Client: My target is ribonuclease P protein component 4 from Methanosarcinales, part of the enzyme that trims precursor tRNA. What is its binding site like?

Target: MYMSRMKKKQKNIIKDVASERIERLFKLAAEEYSSNPGRSDRYVHLARRIGMKYRIRFPSPLKRKMCRGCSSYLVPGSSSRVRLHGRYMTITCLKCGREMRIPYHLKE

Starting minibinder: EELRRFLRDLIAQEAEFVRRFGSEVRIPAEELRRLIREIGDPEIERLYERALAIARTDPAEAERILEEIMRRLQ

Backbone model:
């Protein structure tokens, strides 16, 4: 059934505000990582909580900056390690060890 | 109703952040102002603007104000 006009407007506002907050939290995480990595991790944790509760789709670049296991902010060469394999790359969180695989081409 | 619950969740996050990090808090304010205006409660709007204005200089009072906003949103 079609939602009422008011309920649809409220859901759109929630999604817009939630998406903007997620983007801002990742921006803050990037800005503060060098001086306070723990606070950067907290920003990413908060962004993940919003995204899960309100079903916000994370853009792929942001997904790569967040550990799916512990919600740490991932910085290649610092809090994460990136390895290239023939058909995919792996991002390993150096805090919890969680590995994320990102395919970069079709299987041969 | 759903909007009030969502705003309450975001305010709770900000209050937790103020409690944990104190004067180092950088509350993301702009996106919440639209949400607070949709609620249409001028007292909540006044309280939130006050919390933003003092967040760096008096984080304990900012946290108290955020908790008051959460009570009003229940």
């Amino acid at each position: 059934m079609y939602m009422s006009r008011m309920k649809k407007k409220q859901k759109n506002i929630i999604k817009d505000v939630a998406s903007e907050r997620i983007e801002r939290l990742f921006k803050l995480a990037a800005e503060e990582y060098s001086s306070n990595p723990g606070r950067s991790d907290r920003y990413v944790h908060l962004a993940r909580r919003i995204g899960m509760k309100y079903r916000i789709r994370f853009p792929s670049p942001l997904k790569r900056k967040m550990c799916r296991g512990c919600s740490s902010y991932l910085v290649p060469g610092s809090s994460s390690r990136v390895r290239l394999h023939g058909r995919y790359m792996t991002i390993t969180c150096l805090k919890c060890g969680r590995e994320m695989r990102i395919p970069y081409h079709l299987k041969e | 109703e759903e909007l009030r619950r969502f705003l309450r969740d975001l305010i709770a996050q900000e209050a937790e952040f103020v409690r944990r990090f104190g004067s180092e808090v950088r509350i993301p304010a702009e996106e919440l102002r639209r949400l607070i205006r949709e609620i249409g409660d001028p007292e909540i709007e006044r309280l939130y603007e006050r919390a933003l204005a003092i967040a760096r200089t008096d984080p304990a009072e900012a946290e108290r104000i955020l908790e008051e906003i959460m009570r009003r949103l229940q």

Consultant: The site is helical, with nonpolar side chains such as I14, V17 and L46 set among charged ones, including R21, R24 and R42. Your 74-residue binder covers it with helix 1, helix 2 and the loop between them. Every structure and outcome here is computed, and none comes from a measurement. Each mutant makes one swap in the template, meaning the best binder design so far.

Client: What does Q13I do in helix 1?

Consultant: It ranks worse than the start. Binder Q13 hydrogen-bonds to target R21 and rests against target L46 and I50. Isoleucine cannot make that bond, which may be the cost, though the mutant has no reliable pose to inspect.

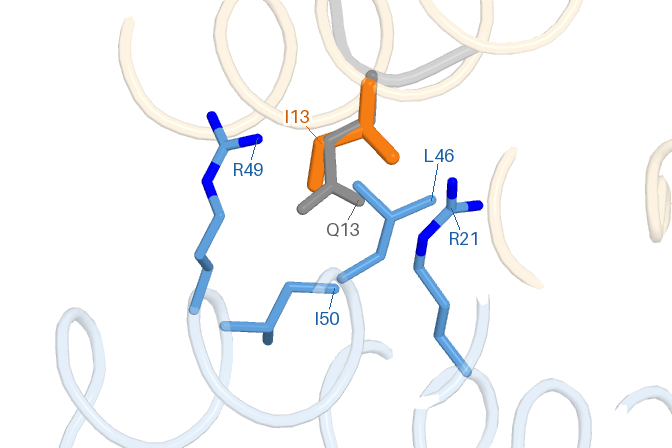
Q13I laid onto the earlier design's pose, with the old side chain gray, the new one orange and target R21, L46, R49 and I50 blue. Throughout, dashed lines are the polar contacts of just the one model drawn; some don't hold up in repeat predictions, and the text doesn't count them.

Client: And E14Y, next door?

Consultant: This mutant scores below the start. Binder E14 forms a salt bridge with target R21, a charge pairing that neutral tyrosine cannot supply. The model cannot place the mutant with confidence.

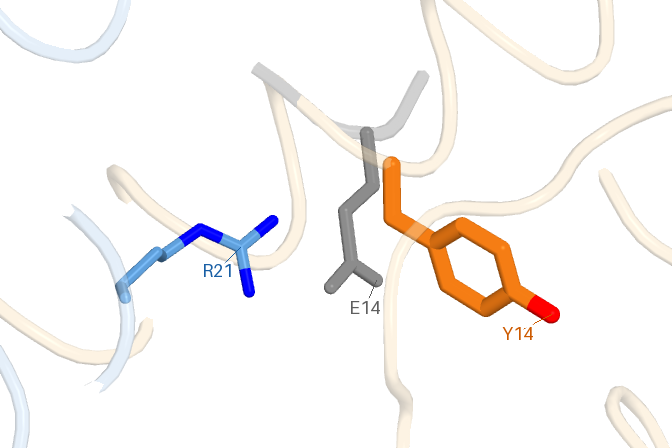
E14Y beside target R21.

Client: How about L35V in helix 2?

Consultant: It ranks far better and becomes the template. Both leucine and valine lie against target V17, so the contacts do not explain the gain. The shorter side chain may simply fit that spot more comfortably.

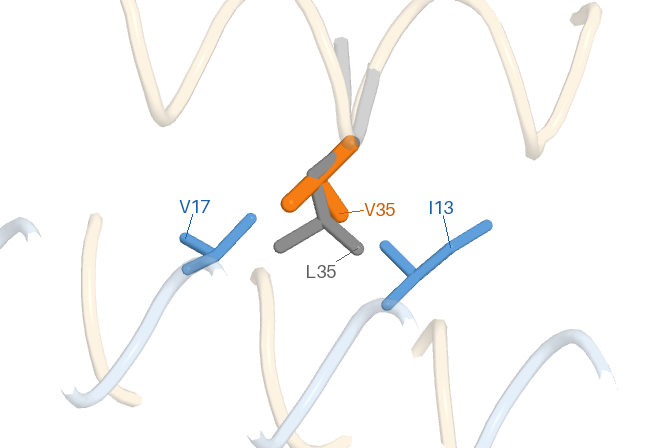
L35V with target I13 and V17.

Client: With V35 in place, what does E14R do?

Consultant: It gives a poorer predicted binder. The salt bridge to target R21 disappears, and the new arginine finds no lasting partner, plausibly because the two positive charges repel. Further along helix 1, binder E16 also loses its bridge to target R42.

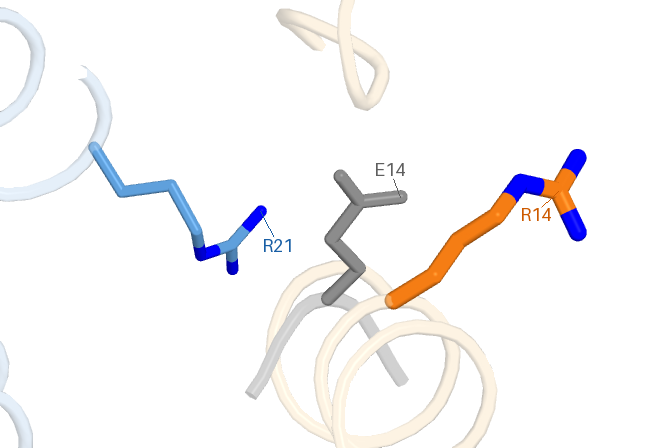
E14R near target R21.

Client: What about L3S, early in helix 1?

Consultant: That is predicted to be very damaging. Binder L3 nestles against target Q10, I13 and I14, whereas the mutant has no dependable pose. Serine is probably too small and polar to cover this largely hydrophobic patch.

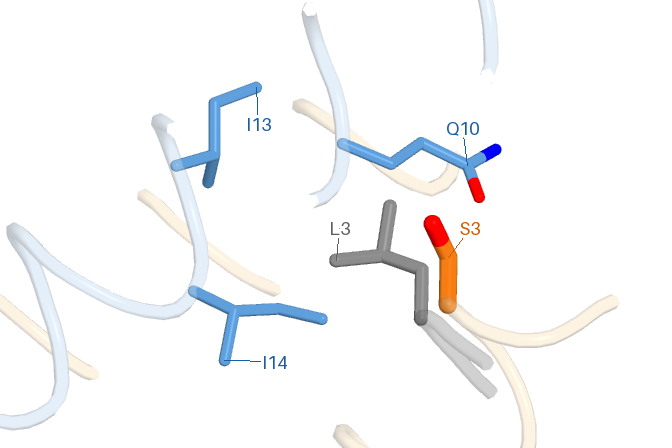
L3S laid onto the earlier design's pose, with target Q10, I13 and I14.

Client: And F6E, a turn further on?

Consultant: It scores far below the template. The binder's F6 ring sits among target I14, V17, A18 and Y54. Glutamate would put a charge in those greasy surroundings, a likely reason the model settles on no clear arrangement.

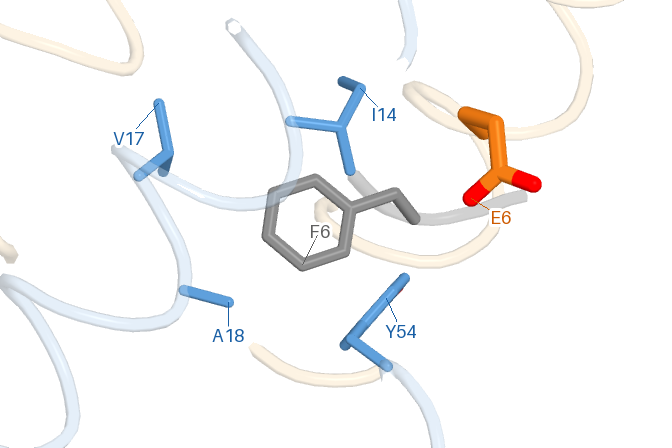
F6E with target I14, V17, A18 and Y54.

Client: How does Q13I fare on the L35V template?

Consultant: It ranks worse here too. Isoleucine keeps the contact with target L46 but gives up target I50 and the hydrogen bond to target R21. Binder L10 also parts from that arginine. Together, the two Q13I mutants suggest that glutamine's polar tip matters.

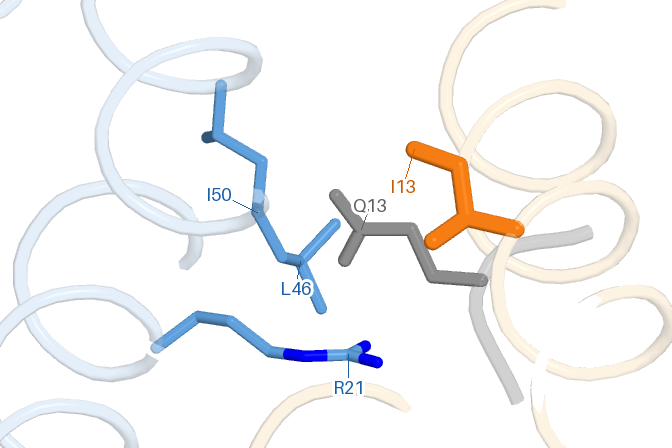
Q13I with target R21, L46 and I50.

Client: What happens with E31W in helix 2?

Consultant: By the model, it is less likely to bind. In the template, binder E31 lies against target V17 and R21 and forms salt bridges with target R21 and R24. Tryptophan touches target V17 and E20, but the bridges are gone and the binder shifts. Bulk seems a poor substitute for charge.

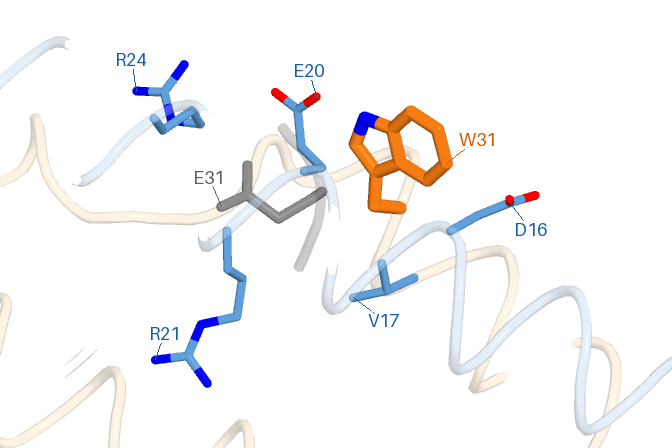
E31W with target D16, V17, E20, R21 and R24.

Client: And L10Q, back in helix 1?

Consultant: The swap is predicted to be tolerated, ranking about level, so the template keeps leucine. Binder L10 leans on target R21 and I50, while glutamine hydrogen-bonds to that arginine instead. Binder Q13 loses its own bond to the same residue, so gain and loss may cancel.

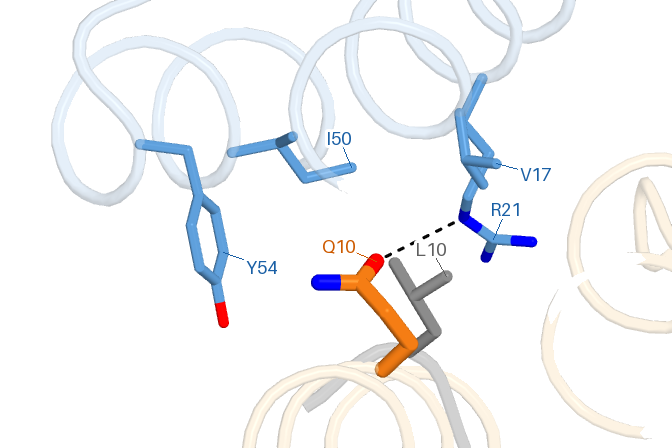
L10Q with target V17, R21, I50 and Y54.

Client: What does V35F do?

Consultant: It ranks far worse. Binder V35 sits against target V17, and with phenylalanine no trustworthy pose emerges. Since valine also outranks leucine, limited room is a reasonable inference.

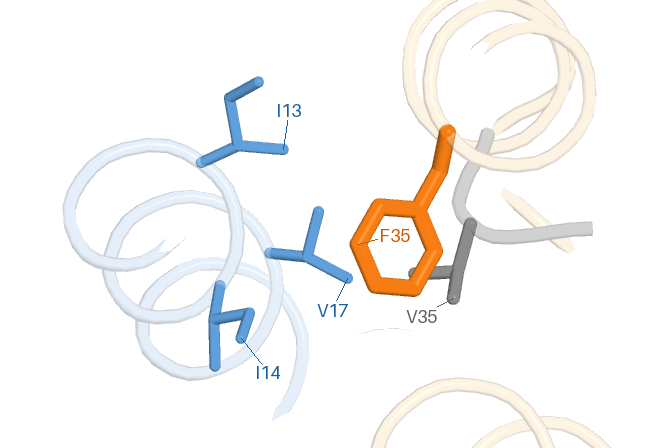
V35F with target I13, I14 and V17.

Client: How about E14Q?

Consultant: This is a far poorer predicted binder. Glutamine has nearly glutamate's shape, yet only grazes target R21 where there was a salt bridge. The binder moves, and its Q13 loses the hydrogen bond to that arginine. With tyrosine and arginine also ranking worse, negative charge appears to be what binder position 14 needs.

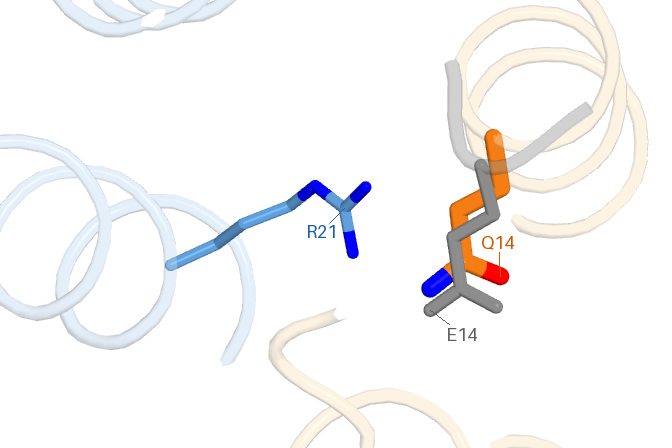
E14Q beside target R21.

Client: And E31V?

Consultant: It scores below the template. Valine retains the contact with target V17 but cannot bridge to target R21 or R24, and the pose changes. A small and a large nonpolar residue both fall short here, which points to the missing carboxylate.

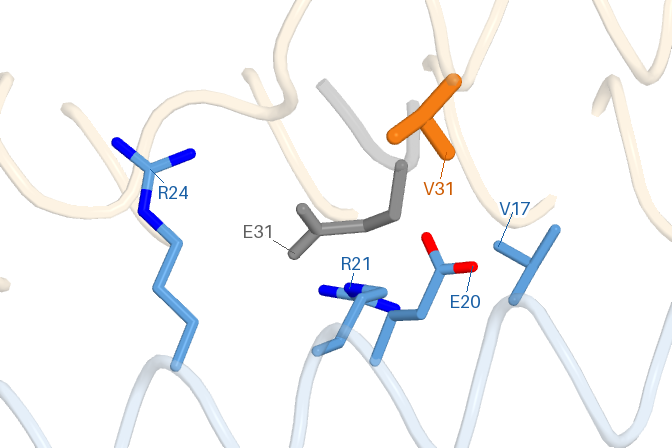
E31V with target V17, E20, R21 and R24.

Client: What about F17L in helix 1?

Consultant: It scores far above the template, so F17L/L35V carries forward. Binder F17 contacts target R42, Y43 and L46, and leucine keeps only the latter two. Elsewhere, binder P28 now meets target R21, and binder E31 meets target E20. The smaller hydrophobic side chain may let the rest of the binder settle more closely.

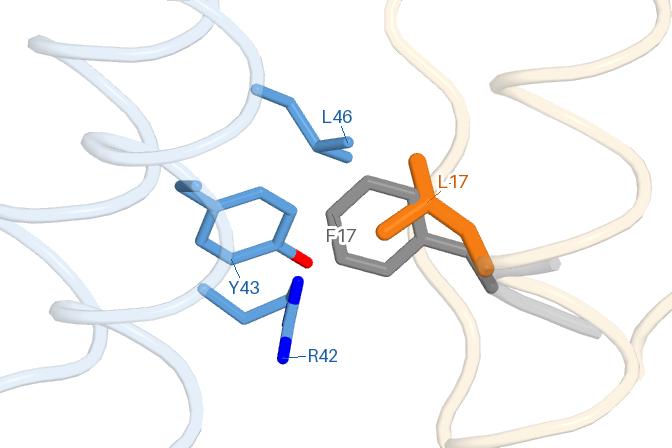
F17L with target R42, Y43 and L46.

Client: What does E38N do in helix 2?

Consultant: It ranks about the same, and the template keeps glutamate. Binder E38 forms a salt bridge with target K9 and touches target I13, while asparagine merely brushes that isoleucine. This outlying bridge apparently contributes little.

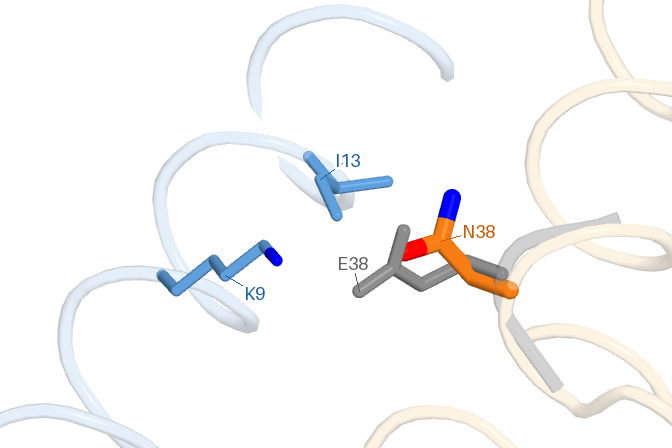
E38N with target K9 and I13.

Client: And L32S, in the same helix?

Consultant: That makes a better predicted binder, and the swap joins the template. Binder L32 hardly reaches target R21, whereas serine hydrogen-bonds to it. Binder R34 also gains a salt bridge with target D16, although binder L10 loses touch with target I50. A small hydroxyl group plausibly suits the arginine's polar end better than leucine does.

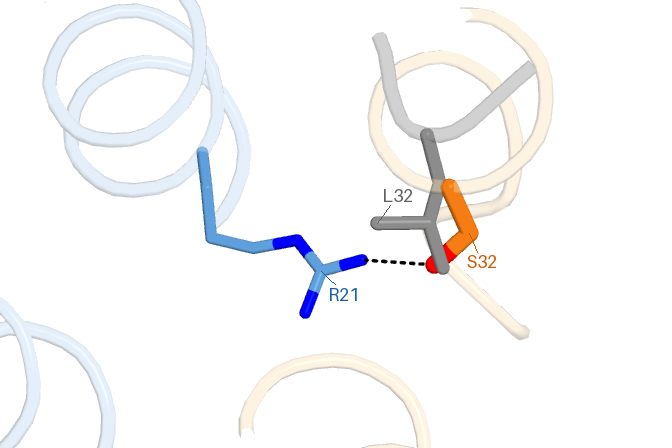
L32S beside target R21.

Client: What happens with F6Y?

Consultant: It is predicted to be very damaging, so phenylalanine stays. Tyrosine keeps the ring's contacts with target I14, V17, A18 and Y54, and even adds a hydrogen bond to the backbone of target A18. Binder D9 stops resting on target Y54, but the contacts hardly explain so large a drop. Burying the hydroxyl may cost more than its bond returns.

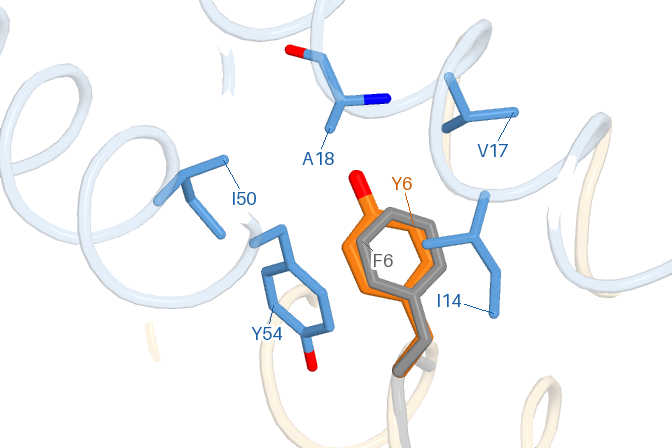
F6Y with target I14, V17, A18, I50 and Y54.

Client: Which design is best overall?

Consultant: F17L/L32S/L35V, which ranks far better than the start and has a confidently predicted interface.

Its sequence: EELRRFLRDLIAQEAELVRRFGSEVRIPAEESRRVIREIGDPEIERLYERALAIARTDPAEAERILEEIMRRLQ

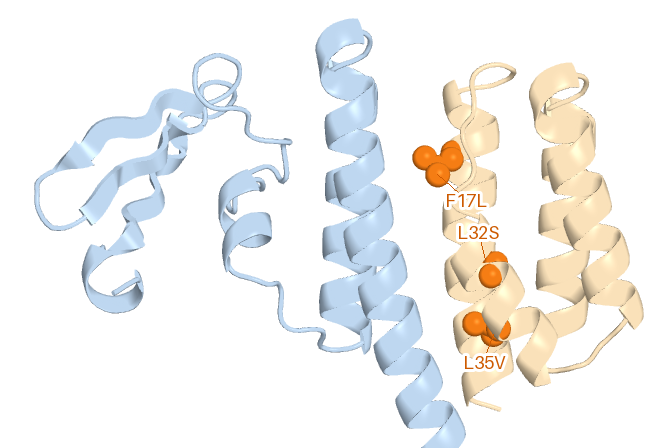
The whole final complex, with the target pale blue, the binder pale orange and the side chains of F17L/L32S/L35V as orange spheres.

Client: So what does this target want from a binder?

Consultant: The predictions favor hydrophobic cover around target I14 and V17, supplied by binder L3, F6 and V35. Size matters too: valine is preferred to leucine or phenylalanine at binder position 35, and leucine to phenylalanine at position 17, facing target Y43 and L46.

Around target R21, they favor oxygen-bearing partners: negative charges at binder E14 and E31, the latter also reaching target R24, and hydrogen bonds from binder Q13 and S32. Binder positions 10 and 38 look more forgiving, accepting glutamine and asparagine respectively.

On the binder, the predictions argue against serine at position 3, a charge or hydroxyl at 6, isoleucine at 13, a bulky side chain at 35, and removing the negative charge at 14 or 31.